Our target is a bacterial RNA-binding S4 domain-containing protein: MTMQFEVRGEYIQLDQLLKASGLVGSGGEAHALVEQGGVAVDGVCETRKRAKLRPGQRVRLGGEEVVLVAAGAQGR

And our starting binder is this nanobody: EVQLVESGGGLVQPGRSLTLSCAASGFIVLAYEMGWYRQAPGKQRELVAAIEFRRIKYADSVKGRFTISRDNAKNSIYLQMNSLRPEDTALYYCAAKGRYRPVEYWGQGTQVTVSS

Co-folded model of the target and the binder:
Amino acid sequence: MTMQFEVRGEYIQLDQLLKASGLVGSGGEAHALVEQGGVAVDGVCETRKRAKLRPGQRVRLGGEEVVLVAAGAQGR
Amino acid sequence: EVQLVESGGGLVQPGRSLTLSCAASGFIVLAYEMGWYRQAPGKQRELVAAIEFRRIKYADSVKGRFTISRDNAKNSIYLQMNSLRPEDTALYYCAAKGRYRPVEYWGQGTQVTVSS
């Protein structure tokens, strides 16, 4: 399943994205998941829980995918 | 130290139920594709059920009879096996597979024997 997430500033941190998108229930869950290699960004495993993500990037987690889009992107 | 410890196997009659447990240590089950695999004598090991984050899959031969679940607080997975048949007889393994890293961990297995 693929969803779009609107980045309102220049970037969002990975842990914040996972929480705000509803993929995890807490920051602690987000941190553990990322640090243990459960998440990829742009096809590469990302273990930095506060990695800065920008529009155009793709985050994958267990068959889920989030595509980051710039503020104001519509109908995607 | 990574460990996967299966329990709950045994000898049961056809039509009965068993619950297998797999307790993990040294990693968190949420971060991995966790699965139950089985190997009967003279056969290749086959996937029975897997759970990765929110995705669950089953072998066709067990759909509707077996249910995999995950308890993140206990760092464990389970396999509820209902309506057991003699062909379900096998050594059942718990395994953890990295999705984005080339890592596999395997337990020692727990024997399930279904006979009249």

Numbering runs sequentially along each chain, with no antibody scheme. Every structure and outcome I describe is computed rather than measured, and real binding may differ.

Now, the site. In the binder's CDR1 loop, Ile28 and Leu30 rest on the target's helical Glu29, Ala32 and Gln36. CDR2 meets the target around Gly22, Leu23, Leu61, Gly62 and Glu64, while CDR3 covers its Gly38, Val39, Ala40 and Cys45. Each step is made from, and compared with, the best design so far.

We begin with tyrosine 100 to isoleucine, in CDR3. The tyrosine lies across the target's Gly38, Val39, Ala40 and Cys45. This variant gives a loss in predicted affinity. It has no reliable pose, so I can only suggest that a compact side chain covers this patch less well than a ring.

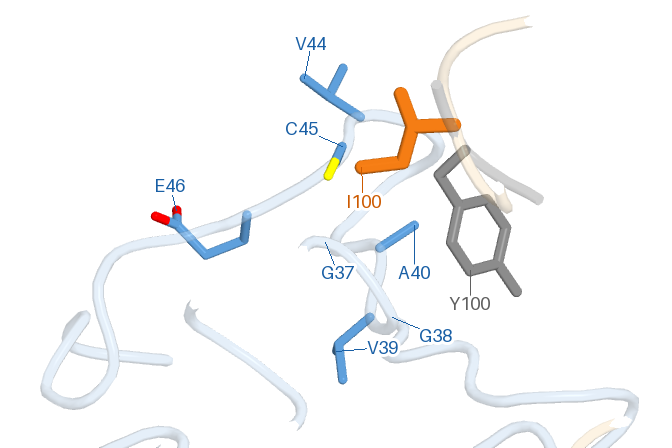
Tyrosine 100 (gray) to isoleucine (orange), laid onto the earlier pose, with target residues including Gly38, Val39 and Cys45 in blue. Each close-up shows one of several predicted models, with close polar atoms joined by dashes; the description keeps to bonds found in a majority of the models.

Next door, take arginine 101 to histidine. The arginine leans on the target's Cys45. The binder is predicted to bind about as before, so we keep arginine. Histidine only grazes the target's Gly37, which suggests that arginine's contact is worth little.

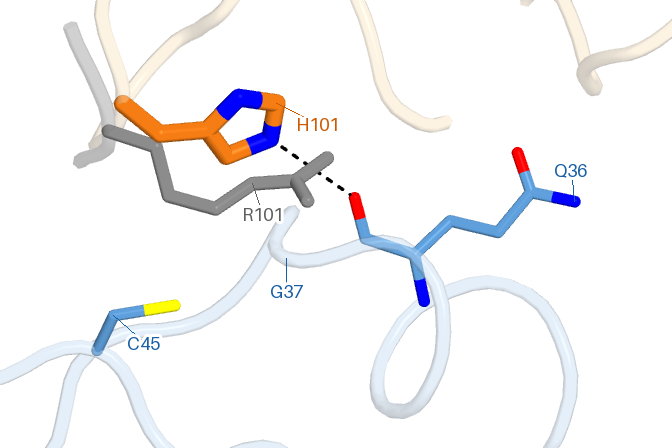
Arginine 101 to histidine, beside target Gln36, Gly37 and Cys45.

Now tyrosine 100 to valine, replacing the ring that spans the target's Gly38 to Ala40 and Cys45. The variant's modelled grip loosens. Its placement is uncertain, but valine, like isoleucine, is hydrophobic, so greasiness alone seems insufficient here.

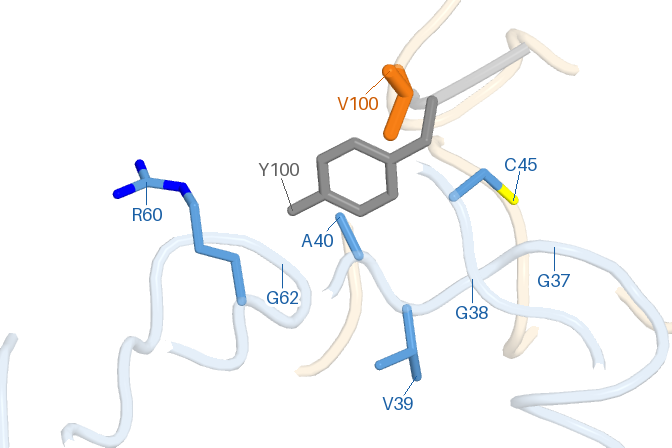
Tyrosine 100 to valine, laid onto the earlier pose by target Gly38, Val39, Ala40 and Cys45.

In CDR2, we try phenylalanine 53 to lysine. The phenylalanine nestles against the target's Leu23, Leu61 and Glu64. The way I see it, this is a large loss for predicted binding. No dependable pose emerges. Lysine could in principle pair with the glutamate, but the two leucines probably make a poor home for a charge.

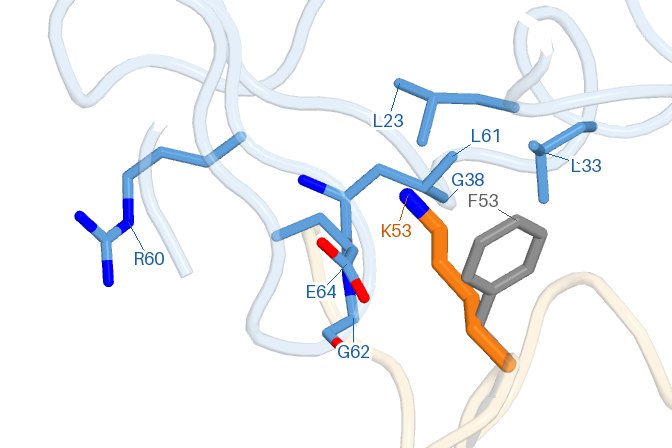
Phenylalanine 53 to lysine, laid onto the earlier pose among target Leu23, Leu61 and Glu64.

Over in CDR1, the mutation is tyrosine 32 to lysine. This tyrosine just brushes the target's Gln36. Predicted affinity falls sharply. The variant cannot be placed with confidence, and so faint a contact doesn't explain the drop. Perhaps the ring supports the binder's own loops.

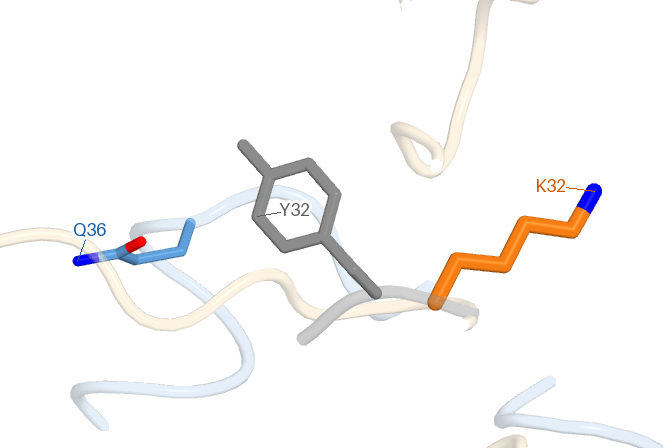
Tyrosine 32 to lysine, laid onto the earlier pose near target Gln36.

Consider tyrosine 100 to threonine, again where the ring covers the target's Gly38, Val39, Ala40 and Cys45. The binder is now expected to bind less readily. I have no trustworthy new contacts, but a hydroxyl on a short side chain apparently cannot stand in for tyrosine.

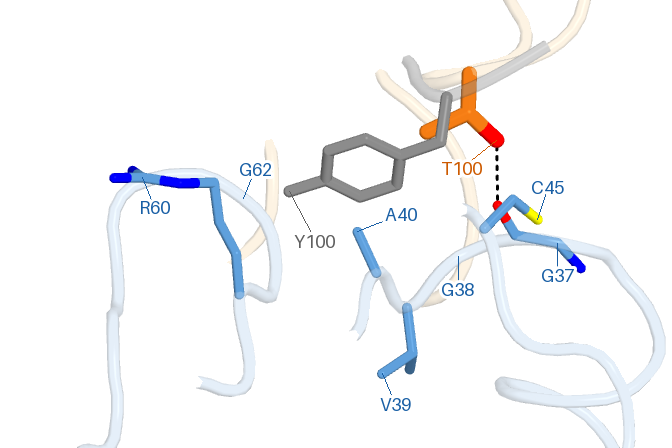
Tyrosine 100 to threonine, with target Gly38, Val39, Ala40 and Cys45.

This step pairs arginine 54 to lysine with tyrosine 100 to glutamine. The arginine, in CDR2, hydrogen-bonds to the backbone of the target's Gly22, and the tyrosine covers the patch around the target's Val39. The computed grip loosens. The pose is unresolved, and although the loss fits the other replacements of Tyr100, either mutation could contribute.

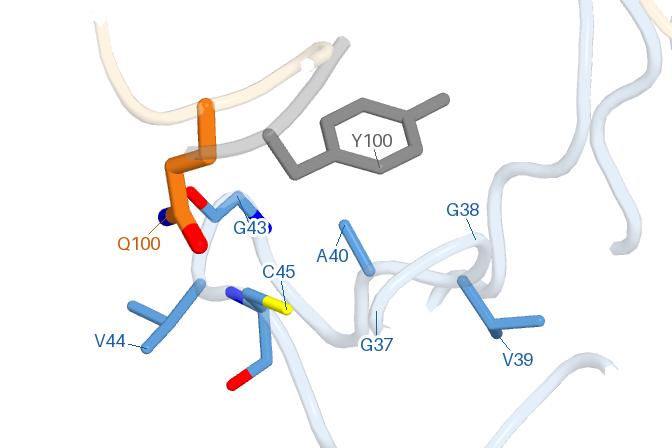
Tyrosine 100 to glutamine, laid onto the earlier pose by target Gly38, Val39, Ala40 and Cys45.

What about arginine 101 to asparagine, shortening the side chain that reaches the target's Cys45? I read this as a non-event for predicted binding, and the starting design stays. Asparagine finds no lasting partner on the target, so neither arginine's charge nor its reach seems necessary.

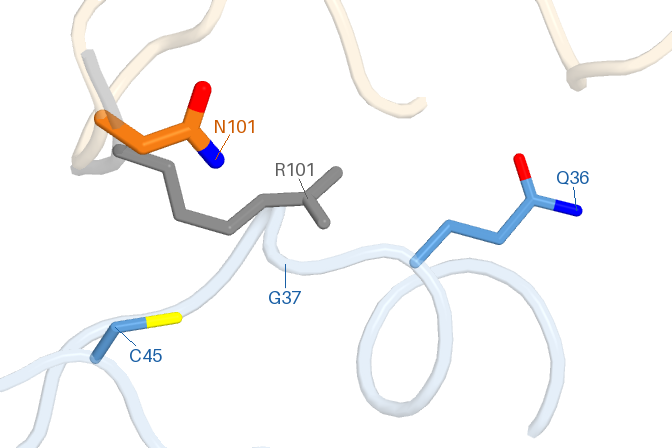
Arginine 101 to asparagine, near target Gln36, Gly37 and Cys45.

Here are two CDR1 mutations together: isoleucine 28 to glutamine and tyrosine 32 to glycine. Ile28 sits against the target's Ala32 and Gln36, and its backbone hydrogen-bonds to that glutamine, which Tyr32 skims. The variant loses predicted affinity. It has no convincing pose. Glutamine may fit the helix poorly, or glycine may make the loop too flexible; we can't separate the two.

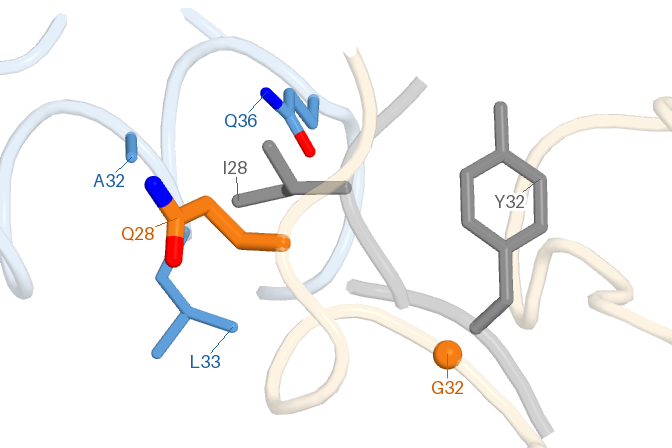
Isoleucine 28 to glutamine and tyrosine 32 to glycine, facing target Ala32, Leu33 and Gln36.

Back in CDR2, we change glutamate 52 to valine. The glutamate presses against the target's Gly62. The binder is now predicted to bind more readily, and this becomes the best design so far. Valine keeps that contact, and the binder's Arg55 gains a hydrogen bond to the backbone of the target's Gly63. Glycine offers no charge to pair with, and the target's Glu64 is nearby, so a small neutral residue plausibly suits this spot better than an acid.

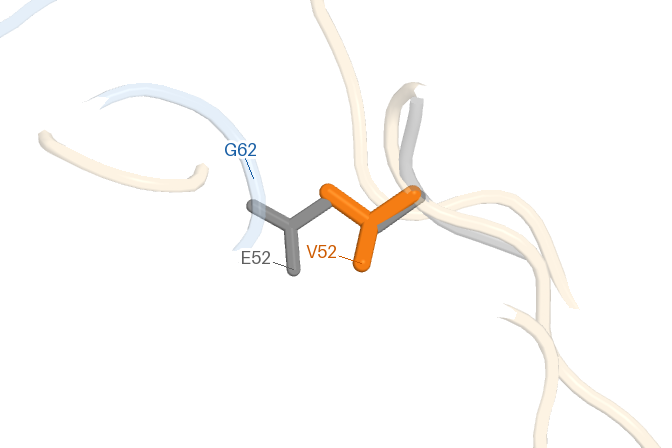
Glutamate 52 to valine, against target Gly62.

With Val52 in place, we combine isoleucine 28 to leucine and tyrosine 100 to leucine. Ile28 touches the target's Ala32 and Gln36, while Tyr100 covers its usual patch and now the target's Arg60 too. The modelled grip loosens greatly. There is no firm pose to inspect. Losing the ring is a reasonable suspect, but this step alone cannot divide the blame.

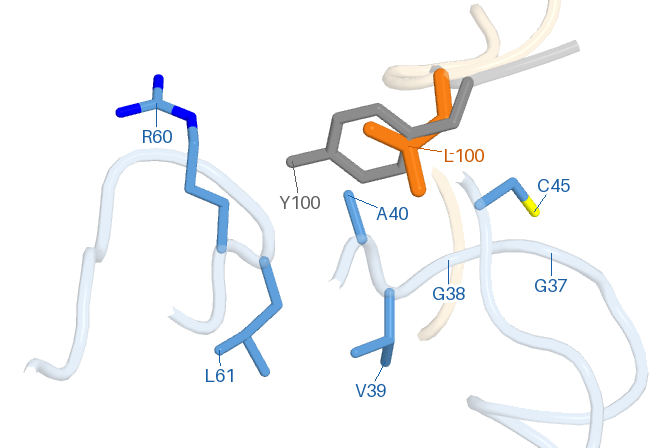
Tyrosine 100 to leucine, with target Gly38, Val39, Ala40, Cys45 and Arg60.

Then comes isoleucine 28 to leucine by itself, at that same contact with the target's Ala32 and Gln36. To my eye, it is a loss for predicted binding, though smaller than the pair's, so replacing Tyr100 probably added to the damage there. Leucine touches both target residues, so the contacts don't explain the result. Isoleucine branches right next to the backbone, at the beta carbon, and that shape may suit the loop better.

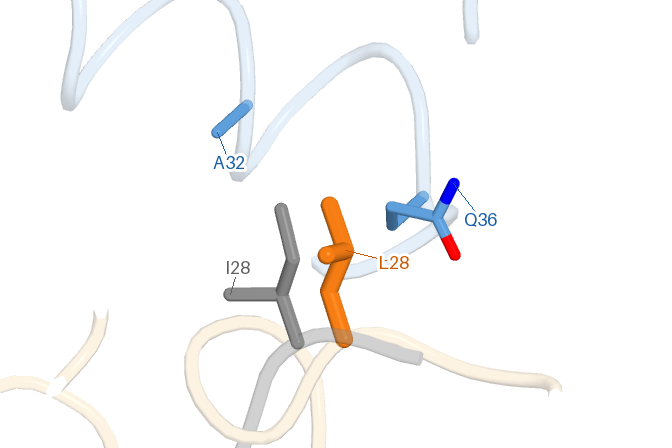
Isoleucine 28 to leucine, against target Ala32 and Gln36.

In CDR3, take arginine 99 to isoleucine. The arginine scarcely reaches the target's Gly62. This variant brings a gain in predicted affinity, and we carry Ile99 forward with Val52. Isoleucine only skims the target's Gly37 and Gly38, but other contacts shift. The binder's Ile28 and Ala31 trade packing against the target's Gln36 for its Leu33, and the binder's Arg54 loses a hydrogen bond to the backbone of target Leu23. The benefit may be indirect, with CDR1 settling onto a more hydrophobic surface.

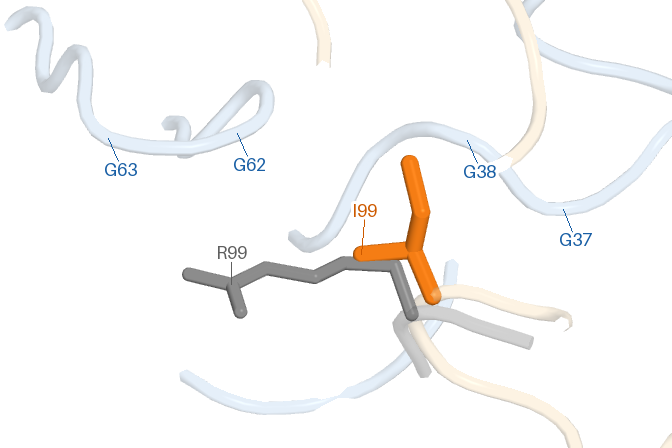
Arginine 99 to isoleucine, near target Gly37, Gly38, Gly62 and Gly63.

Now we pair isoleucine 28 to threonine with arginine 54 to lysine. Ile28 contacts the target's Ala32 and Leu33, with its backbone bonded to Gln36. Arg54 hydrogen-bonds to the target's Gly22 backbone and lies along its Leu23. The predicted grip neither tightens nor loosens, so this variant is set aside. Threonine gives up Leu33 but adds a second hydrogen bond to Gln36, which the binder's Ala31 also touches again. Lysine makes only glancing contacts, and the binder's Arg55 loses its bond to target Gly63. Gains in one loop may cancel losses in the other.

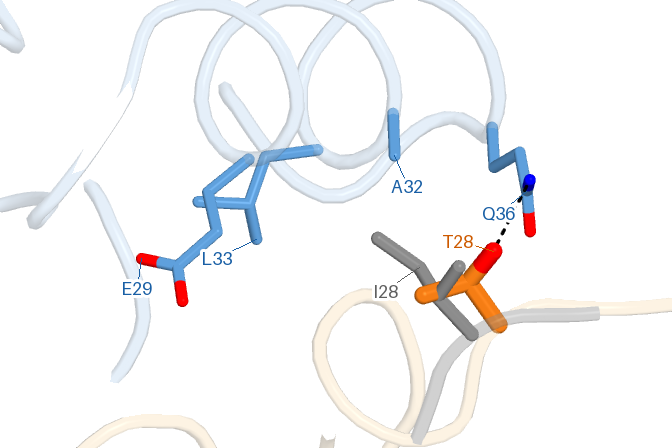
Isoleucine 28 to threonine, with target Glu29, Ala32, Leu33 and Gln36.

Another step joins leucine 30 to isoleucine with arginine 101 to tyrosine. Leu30 rests on the target's Glu29 and Leu33, and Arg101 at this point on its Gln36. The binder is expected to bind far less readily. No clear pose remains. Position 101 tolerated histidine and asparagine, which casts suspicion on position 30, but a bulky tyrosine could be trouble in its own right.

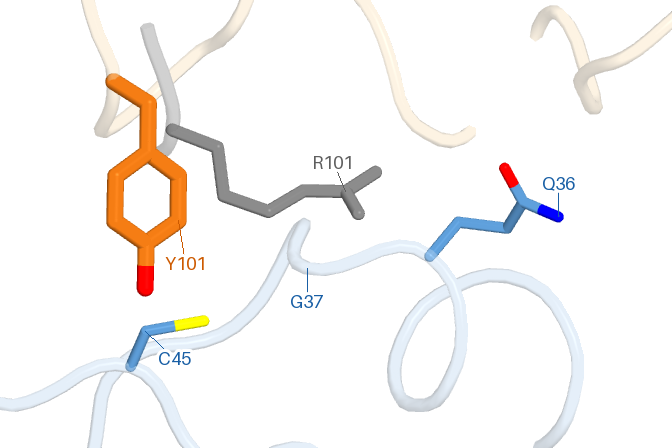
Arginine 101 to tyrosine, beside target Gln36, Gly37 and Cys45.

Within CDR1, we try isoleucine 28 to threonine with glutamate 33 to threonine. Ile28 still meets the target's Ala32, Leu33 and Gln36, while Glu33 has no consistent target contact. As I see it, the pair is a gain for predicted binding, and both mutations stay. Thr28 keeps Ala32 and the backbone bond to Gln36, and again adds a second bond to that glutamine. Thr33 finds no steady partner. The binder's Ile99 settles onto target Gly38, while its Leu30 leaves target Leu33. The extra hydrogen bond may help, as may shedding a negative charge, but neither mutation is tested alone.

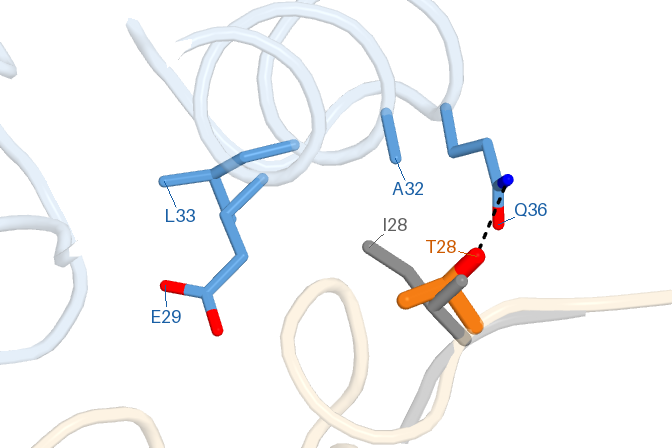
Isoleucine 28 to threonine, facing target Glu29, Ala32, Leu33 and Gln36.

That makes our best design overall the one with Thr28, Thr33, Val52 and Ile99. It is predicted to bind far better than the start, with moderate confidence in the modelled interface.

Here is its sequence: EVQLVESGGGLVQPGRSLTLSCAASGFTVLAYTMGWYRQAPGKQRELVAAIVFRRIKYADSVKGRFTISRDNAKNSIYLQMNSLRPEDTALYYCAAKGIYRPVEYWGQGTQVTVSS

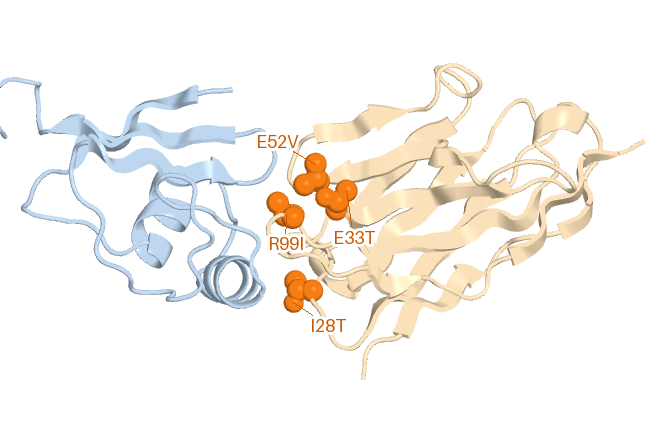
The whole final complex, with the target pale blue, the binder pale orange and the side chains that differ from the start as orange spheres.

So what does this target want? The predictions favor two aromatic anchors on the binder: Phe53 against the target's Leu23 and Leu61, and Tyr100 across its Gly38, Val39, Ala40 and Cys45. Along the target's helix, they favor a beta-branched residue at binder position 28, where threonine can bond twice to target Gln36, with the binder's Leu30 and Ala31 alongside. Facing the target's glycine-rich loops, hydrophobic side chains at binder positions 52 and 99 fare better than the original charged ones. The binder's Arg54 and Arg55 supply hydrogen bonds to the target's backbone, and Arg55 forms a salt bridge with its Glu64. Binder position 101 accepts histidine or asparagine.

In the binder, the predictions disfavor smaller, non-aromatic residues at 100, leucine at 28, and isoleucine at 30 combined with tyrosine at 101. They also weigh heavily against lysine, both at 53 and at 32, where tyrosine seems worth keeping even though it hardly meets the target.